# Reading a nanobody interface on DinB

The binder covers a patch of the target where several helices bring histidines close together, beside loops that offer greasy side chains and exposed backbone. The target is the damage-inducible protein DinB from Acidobacteriota, and the binder is a nanobody. No binding measurements stand behind these pages: every structure and every effect is predicted.

Target sequence: MEIESFVSNWNRIHKQTARVLQAAPADKLEWQPAVGMFTLRQLITHIPQAELMIARSALAGSMQKADLDLSNAGVEEIVNAFDRNHAELAEEVSKLTPEQVDEEVEAFGHKMPRRVLLRVMTEHEIHHRGQLFTYLRLAGVEPPNIY

Starting nanobody sequence: EVQLQASGGGLVQAGGSLRLSCAASGRTYGIYVMAWFRQAPGKEREFVTAIGRNGVPLSYTDSVKGRFTISRDNAKNTVYLEMNSLKPEDTAVYYCATGGDLLSEIDLWFPEGYYWGQGTQVTVSS

Numbers run sequentially along each chain, not by an antibody scheme. In the starting model, the nanobody's long third loop, CDR3, does most of the work. Its Ile106 and Phe110 sit against apolar parts of the target, its Asp107 faces target histidines, and its Asp101 meets the target's Gly36 backbone to backbone.

## Trial 1: serine in place of Asp107

Q: Asp107, in CDR3, hydrogen-bonds to the target's His46, His124 and His128. What happens with serine in place of Asp107?

A: Predicted binding is sharply reduced, so the working design keeps Asp107. With Ser107 the model finds no dependable placement for the binder. Serine is polar but smaller and uncharged, so it probably cannot replace an acid among three histidines.

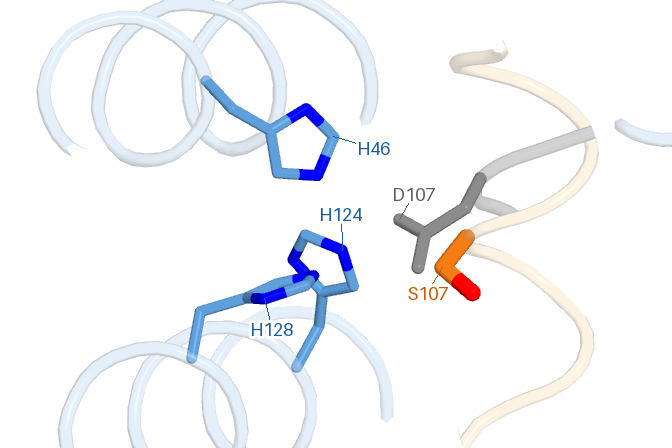
Serine in place of Asp107, with the old side chain gray, the new one orange and the target's His46, His124 and His128 blue. The close-ups each come from a single predicted structure, whose polar contacts are dashed; the text goes by what most predictions agree on, which may be fewer bonds.

## Trial 2: leucine in place of Gly113

Q: Gly113, late in CDR3, only grazes the target's Phe38. What does leucine in place of Gly113 do?

A: The modelled interaction gets stronger, and leucine enters the working design. Leu113 rests against Phe38 and His46, probably because it adds apolar surface that glycine lacks. The whole binder also shifts: its Tyr29 meets Val35, Tyr32 meets Gly36 and Glu44 meets Lys65, while Asp62 moves away from the like-charged Glu106. Contacts from Asp101 to Met37 and from Ile106 to Val120 are lost, so the gain cannot be pinned on the leucine contacts alone.

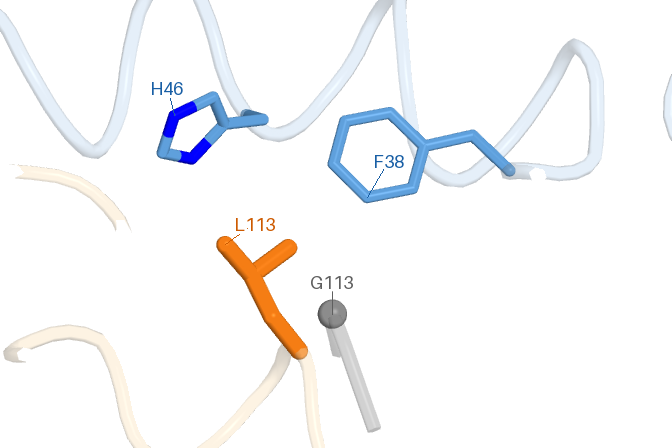
Leucine in place of Gly113, with the target's Phe38 and His46.

## Trial 3: threonine in place of Ser104

Q: Ser104, in CDR3, lightly touches the target's His124. Does threonine in place of Ser104 change much?

A: It is predicted to bind more tightly, and threonine joins leucine in the working design. Thr104 now lies against His127. Threonine keeps the hydroxyl and adds a methyl group, and that small extra surface is the likely benefit.

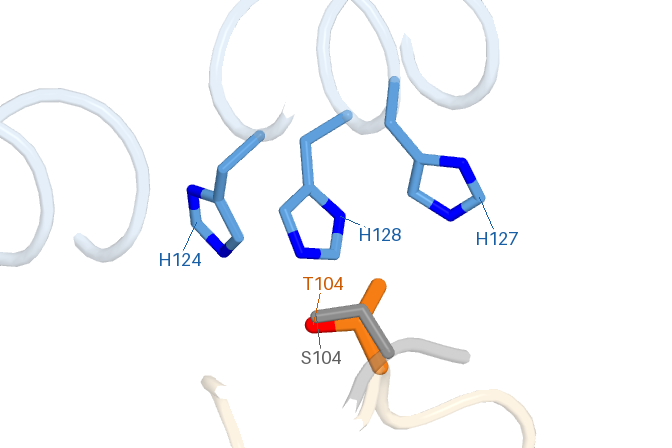
Threonine in place of Ser104, with the target's His124, His127 and His128.

## Trial 4: glycine in place of Ile106

Q: Ile106, in CDR3, nestles against the target's Ile54, Phe108 and His124. What if glycine takes the place of Ile106?

A: Predicted affinity is far lower, and the mutation is dropped. The model no longer settles on a way for the binder to sit. Glycine has no side chain to fill this largely apolar site, which is the probable reason.

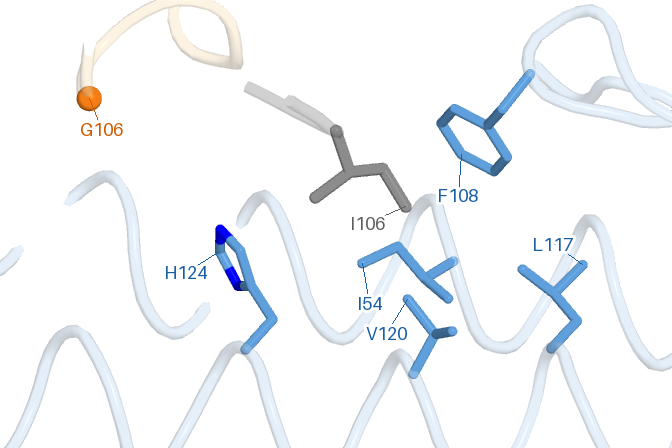
Glycine in place of Ile106, laid onto the earlier design's pose, with the target's Ile54, Phe108, Leu117, Val120 and His124.

## Trial 5: asparagine in place of Glu105

Q: Glu105, in CDR3, makes only marginal contact with the target's His110 in the working design. How does asparagine in place of Glu105 fare?

A: Predicted binding is reduced, so Glu105 stays. Asn105 holds no lasting contact with the target, although the binder's Leu113 regains His46. Losing a negative charge near His110 may matter, but so slight a contact explains the result only in part.

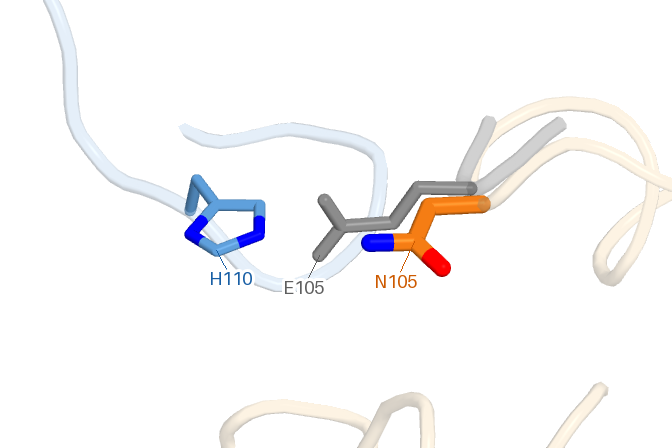
Asparagine in place of Glu105, with the target's His110.

## Trial 6: isoleucine in place of Tyr32

Q: Tyr32, in the first loop, CDR1, lies against the target's Gly36. Can isoleucine in place of Tyr32 do the same?

A: The modelled interaction gets weaker, and the working design retains tyrosine. Ile32 makes no lasting contact with the target. It is apolar but smaller and has no aromatic ring, so it probably covers the glycine less well.

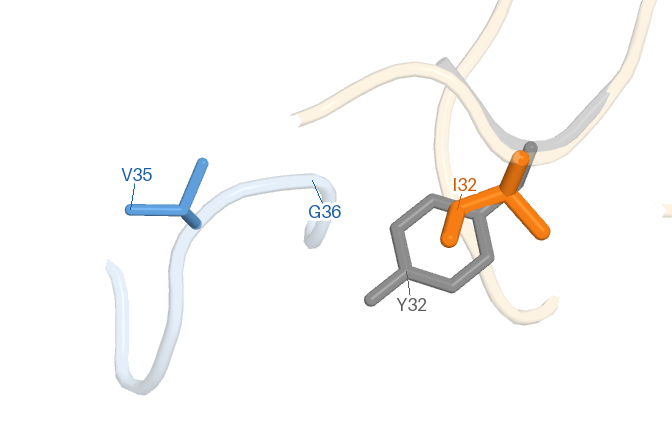
Isoleucine in place of Tyr32, with the target's Val35 and Gly36.

## Trial 7: leucine in place of Phe110

Q: Phe110, in CDR3, spans the target's His46, Ala50, Met53 and Phe108. What follows from leucine in place of Phe110?

A: This version is predicted to bind more weakly, and Phe110 is kept. Leu110 touches only Met53. Nearby, Leu103 loses Phe38 and Trp109 loses Met63, while the backbone of Leu102 gains a hydrogen bond to His127. Leucine is greasy too, so the likely shortfall is the size and flat ring of phenylalanine.

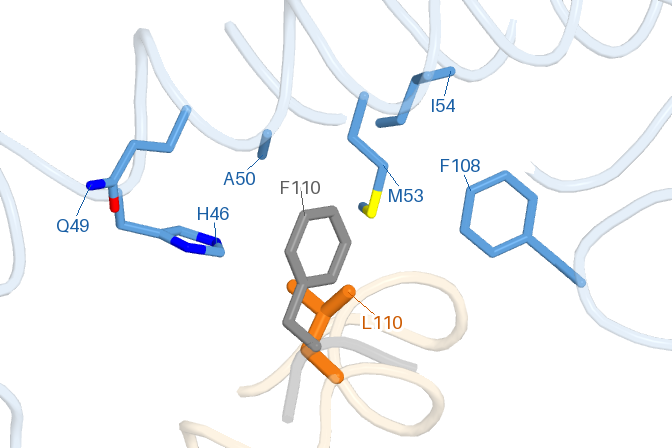
Leucine in place of Phe110, with the target's His46, Gln49, Ala50, Met53, Ile54 and Phe108.

## Trial 8: histidine in place of Ile106

Q: Ile106 still sits against the target's Ile54, Phe108 and His124. Would histidine in place of Ile106 suit that site?

A: Predicted binding drops severely, and isoleucine remains. No trustworthy placement emerges with His106. Histidine has bulk but is polar, which probably fits poorly beside Ile54 and Phe108.

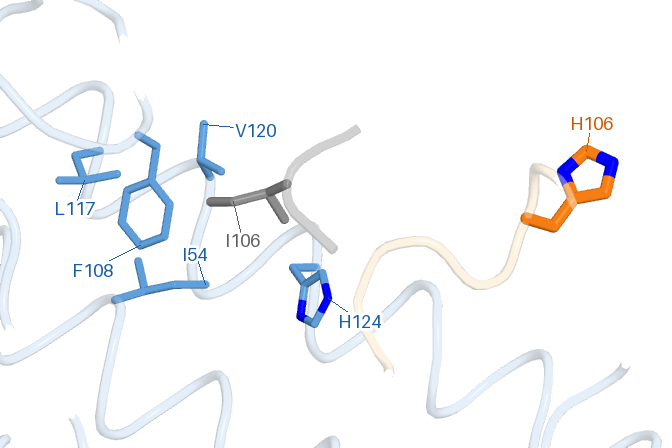
Histidine in place of Ile106, laid onto the earlier design's pose, with the target's Ile54, Phe108, Leu117, Val120 and His124.

## Trial 9: phenylalanine in place of Glu112

Q: Glu112, near the end of CDR3, just reaches the target's Gln49. What does phenylalanine in place of Glu112 bring?

A: Predicted affinity is much lower, and the working design does not change. The binder's position on the target becomes uncertain in the model. Swapping an acid for a large apolar ring is a drastic change, but the faint contact of Glu112 does not explain so large a loss.

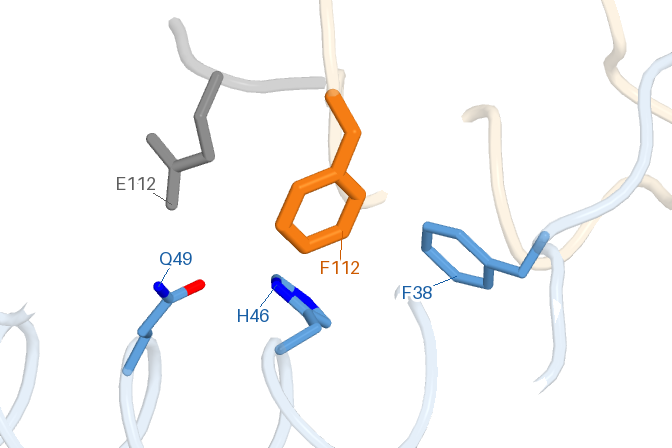
Phenylalanine in place of Glu112, laid onto the earlier design's pose, with the target's Phe38, His46 and Gln49.

## Trial 10: glutamate in place of Asp101

Q: Asp101, early in CDR3, is joined to the target's Gly36 by a hydrogen bond between the two backbones. Does glutamate in place of Asp101 preserve the fit?

A: Not fully: the modelled interaction is weaker, and aspartate stays. Glu101 keeps the backbone bond, and Thr104 gains His124, but Tyr32 loses its contact with Gly36. The charge is the same, so the longer side chain is the likelier source of trouble.

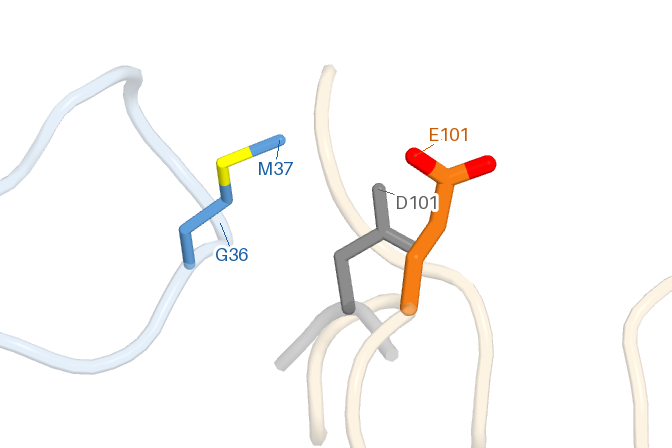
Glutamate in place of Asp101, with the target's Gly36 and Met37.

## Trial 11: glutamate in place of Gly30

Q: Gly30, in CDR1, skims the target's Val35 and Gly36. What does glutamate in place of Gly30 add?

A: Predicted binding is essentially unchanged, so the mutation is not carried forward. Glu30 does lie against Val35, but an apolar valine offers a charged group little, which may be why the added contact brings no gain.

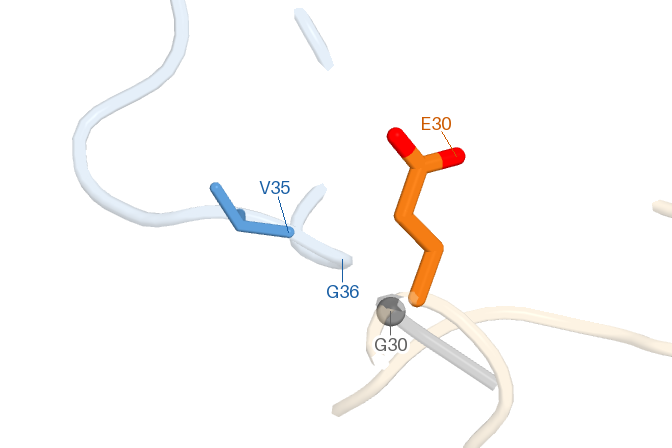
Glutamate in place of Gly30, with the target's Val35 and Gly36.

## Trial 12: alanine in place of Ile106

Q: Alanine in place of Ile106 leaves a small apolar side chain where isoleucine meets the target's Ile54, Phe108 and His124. Is that enough?

A: It is predicted to bind more weakly, and Ile106 is retained. Ala106 reaches only His124. Around it, Trp109 trades Met63 for Leu117, and Asp62 gives up Gly109 and His110 but hydrogen-bonds to the backbone of Lys111. Alanine is apolar but probably too small to fill the site.

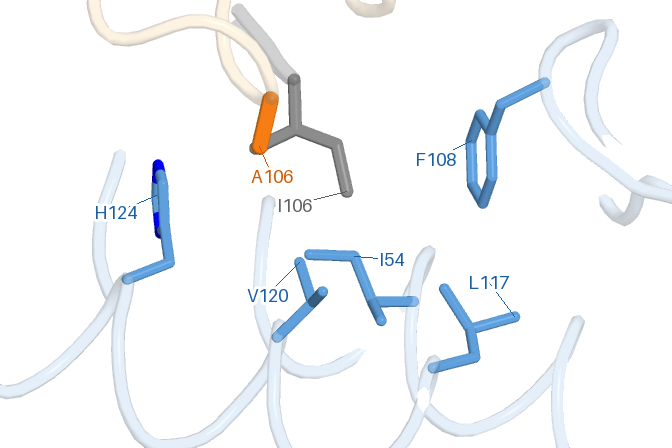
Alanine in place of Ile106, with the target's Ile54, Phe108, Leu117, Val120 and His124.

## Trial 13: serine in place of Asp101

Q: Asp101 still shares its backbone hydrogen bond with the target's Gly36. What if serine takes the place of Asp101?

A: Predicted affinity is about the same, and the working design keeps aspartate. Ser101 preserves the backbone bond, and its side chain adds a hydrogen bond to the backbone of Gly36. Leu102 gains Phe38, Gln131 and Tyr135, while Asp62 loses His110. The shared backbone bond probably helps serine stand in for aspartate.

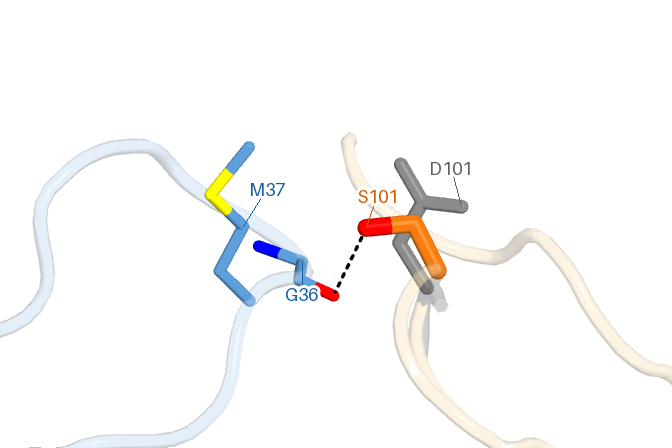
Serine in place of Asp101, with the target's Gly36 and Met37.

## Trial 14: phenylalanine in place of Glu105

Q: Glu105 has its marginal contact with the target's His110. Could phenylalanine in place of Glu105 make more of the spot?

A: The prediction says no: binding is reduced, and Glu105 stays. Phe105 finds no lasting contact. Asp62 drifts from His110 toward the like-charged Glu106, and Phe110 loses Phe108, although Ile106 gains Val120. As with asparagine, the acid's charge is gone, a plausible but unproven cause.

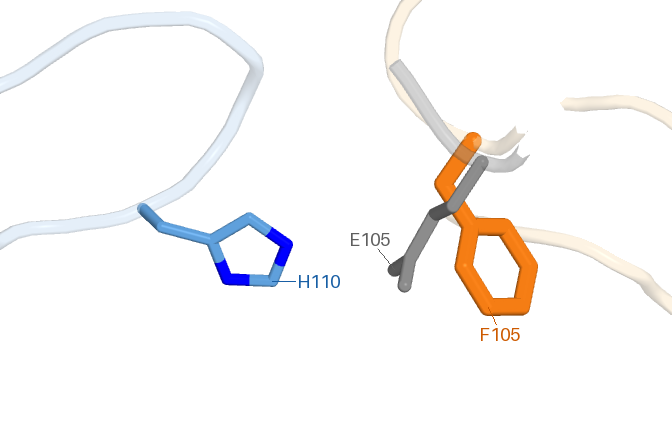
Phenylalanine in place of Glu105, with the target's His110.

## Trial 15: glutamate in place of Phe110

Q: Phe110 lies across the target's His46, Ala50, Met53 and Phe108. What does glutamate in place of Phe110 do there?

A: The modelled interaction weakens, and phenylalanine is kept. Glu110 gains a hydrogen bond to His46 but gives up Ala50, Met53 and Phe108. One polar bond probably does not repay the lost apolar contact.

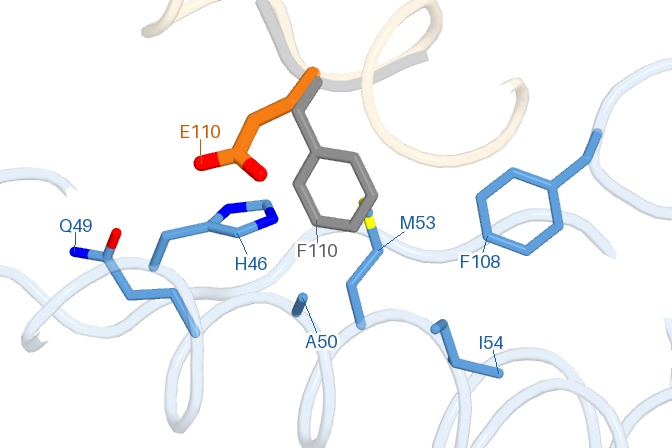
Glutamate in place of Phe110, with the target's His46, Gln49, Ala50, Met53, Ile54 and Phe108.

## Trial 16: glutamine in place of Gly30

Q: Gly30 skims the target's Val35 and Gly36. Does glutamine in place of Gly30 alter the picture?

A: Predicted binding holds level, and glycine stays. Gln30 touches the same two residues just as lightly, so the added side chain appears to find little to hold.

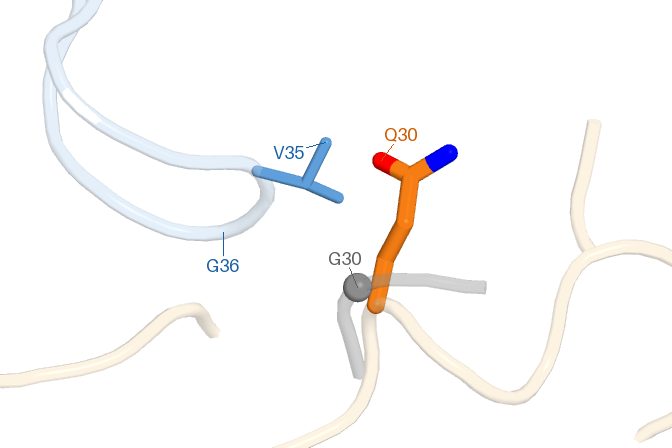
Glutamine in place of Gly30, with the target's Val35 and Gly36.

## The best design

The best design carries two mutations, leucine in place of Gly113 and threonine in place of Ser104. Its predicted binding is far better than that of the start.

Final nanobody sequence: EVQLQASGGGLVQAGGSLRLSCAASGRTYGIYVMAWFRQAPGKEREFVTAIGRNGVPLSYTDSVKGRFTISRDNAKNTVYLEMNSLKPEDTAVYYCATGGDLLTEIDLWFPELYYWGQGTQVTVSS

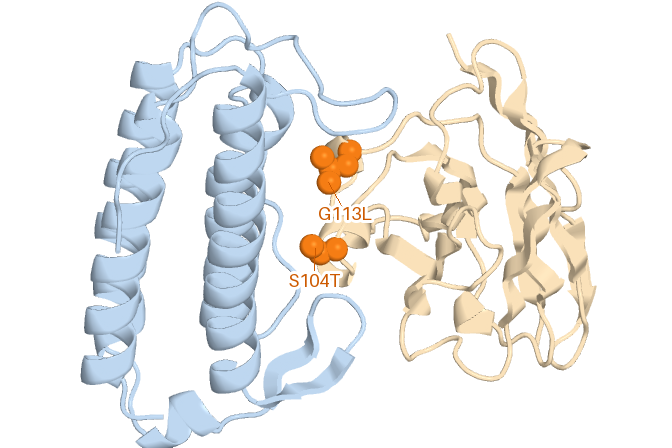
The whole final complex, with the target pale blue, the binder pale orange and the side chains that differ from the start as orange spheres.

## What this target wants from a binder

The predictions favor a CDR3 that combines apolar bulk with a well-placed acid. Position 106 wants a side chain both apolar and large enough for the site by Ile54 and Phe108; alanine falls short, and glycine and histidine fare far worse. Position 110 wants a broad aromatic, since neither leucine nor glutamate keeps the reach of phenylalanine. Position 107 favors aspartate facing the three histidines, though only serine was tried against it.

Leucine at 113 and threonine at 104 are each predicted to help, but the leucine arrives with a shift of the whole binder, so its own share is unclear. In CDR1, tyrosine at 32 suits Gly36 better than isoleucine does, while position 30 seems indifferent to the side chains tried. Position 101 accepts aspartate or serine but not the longer glutamate equally well.

Avoid removing the acids at 105 and 112 merely because their contacts look faint: every replacement tried there is predicted to hurt, for reasons the contacts only partly show.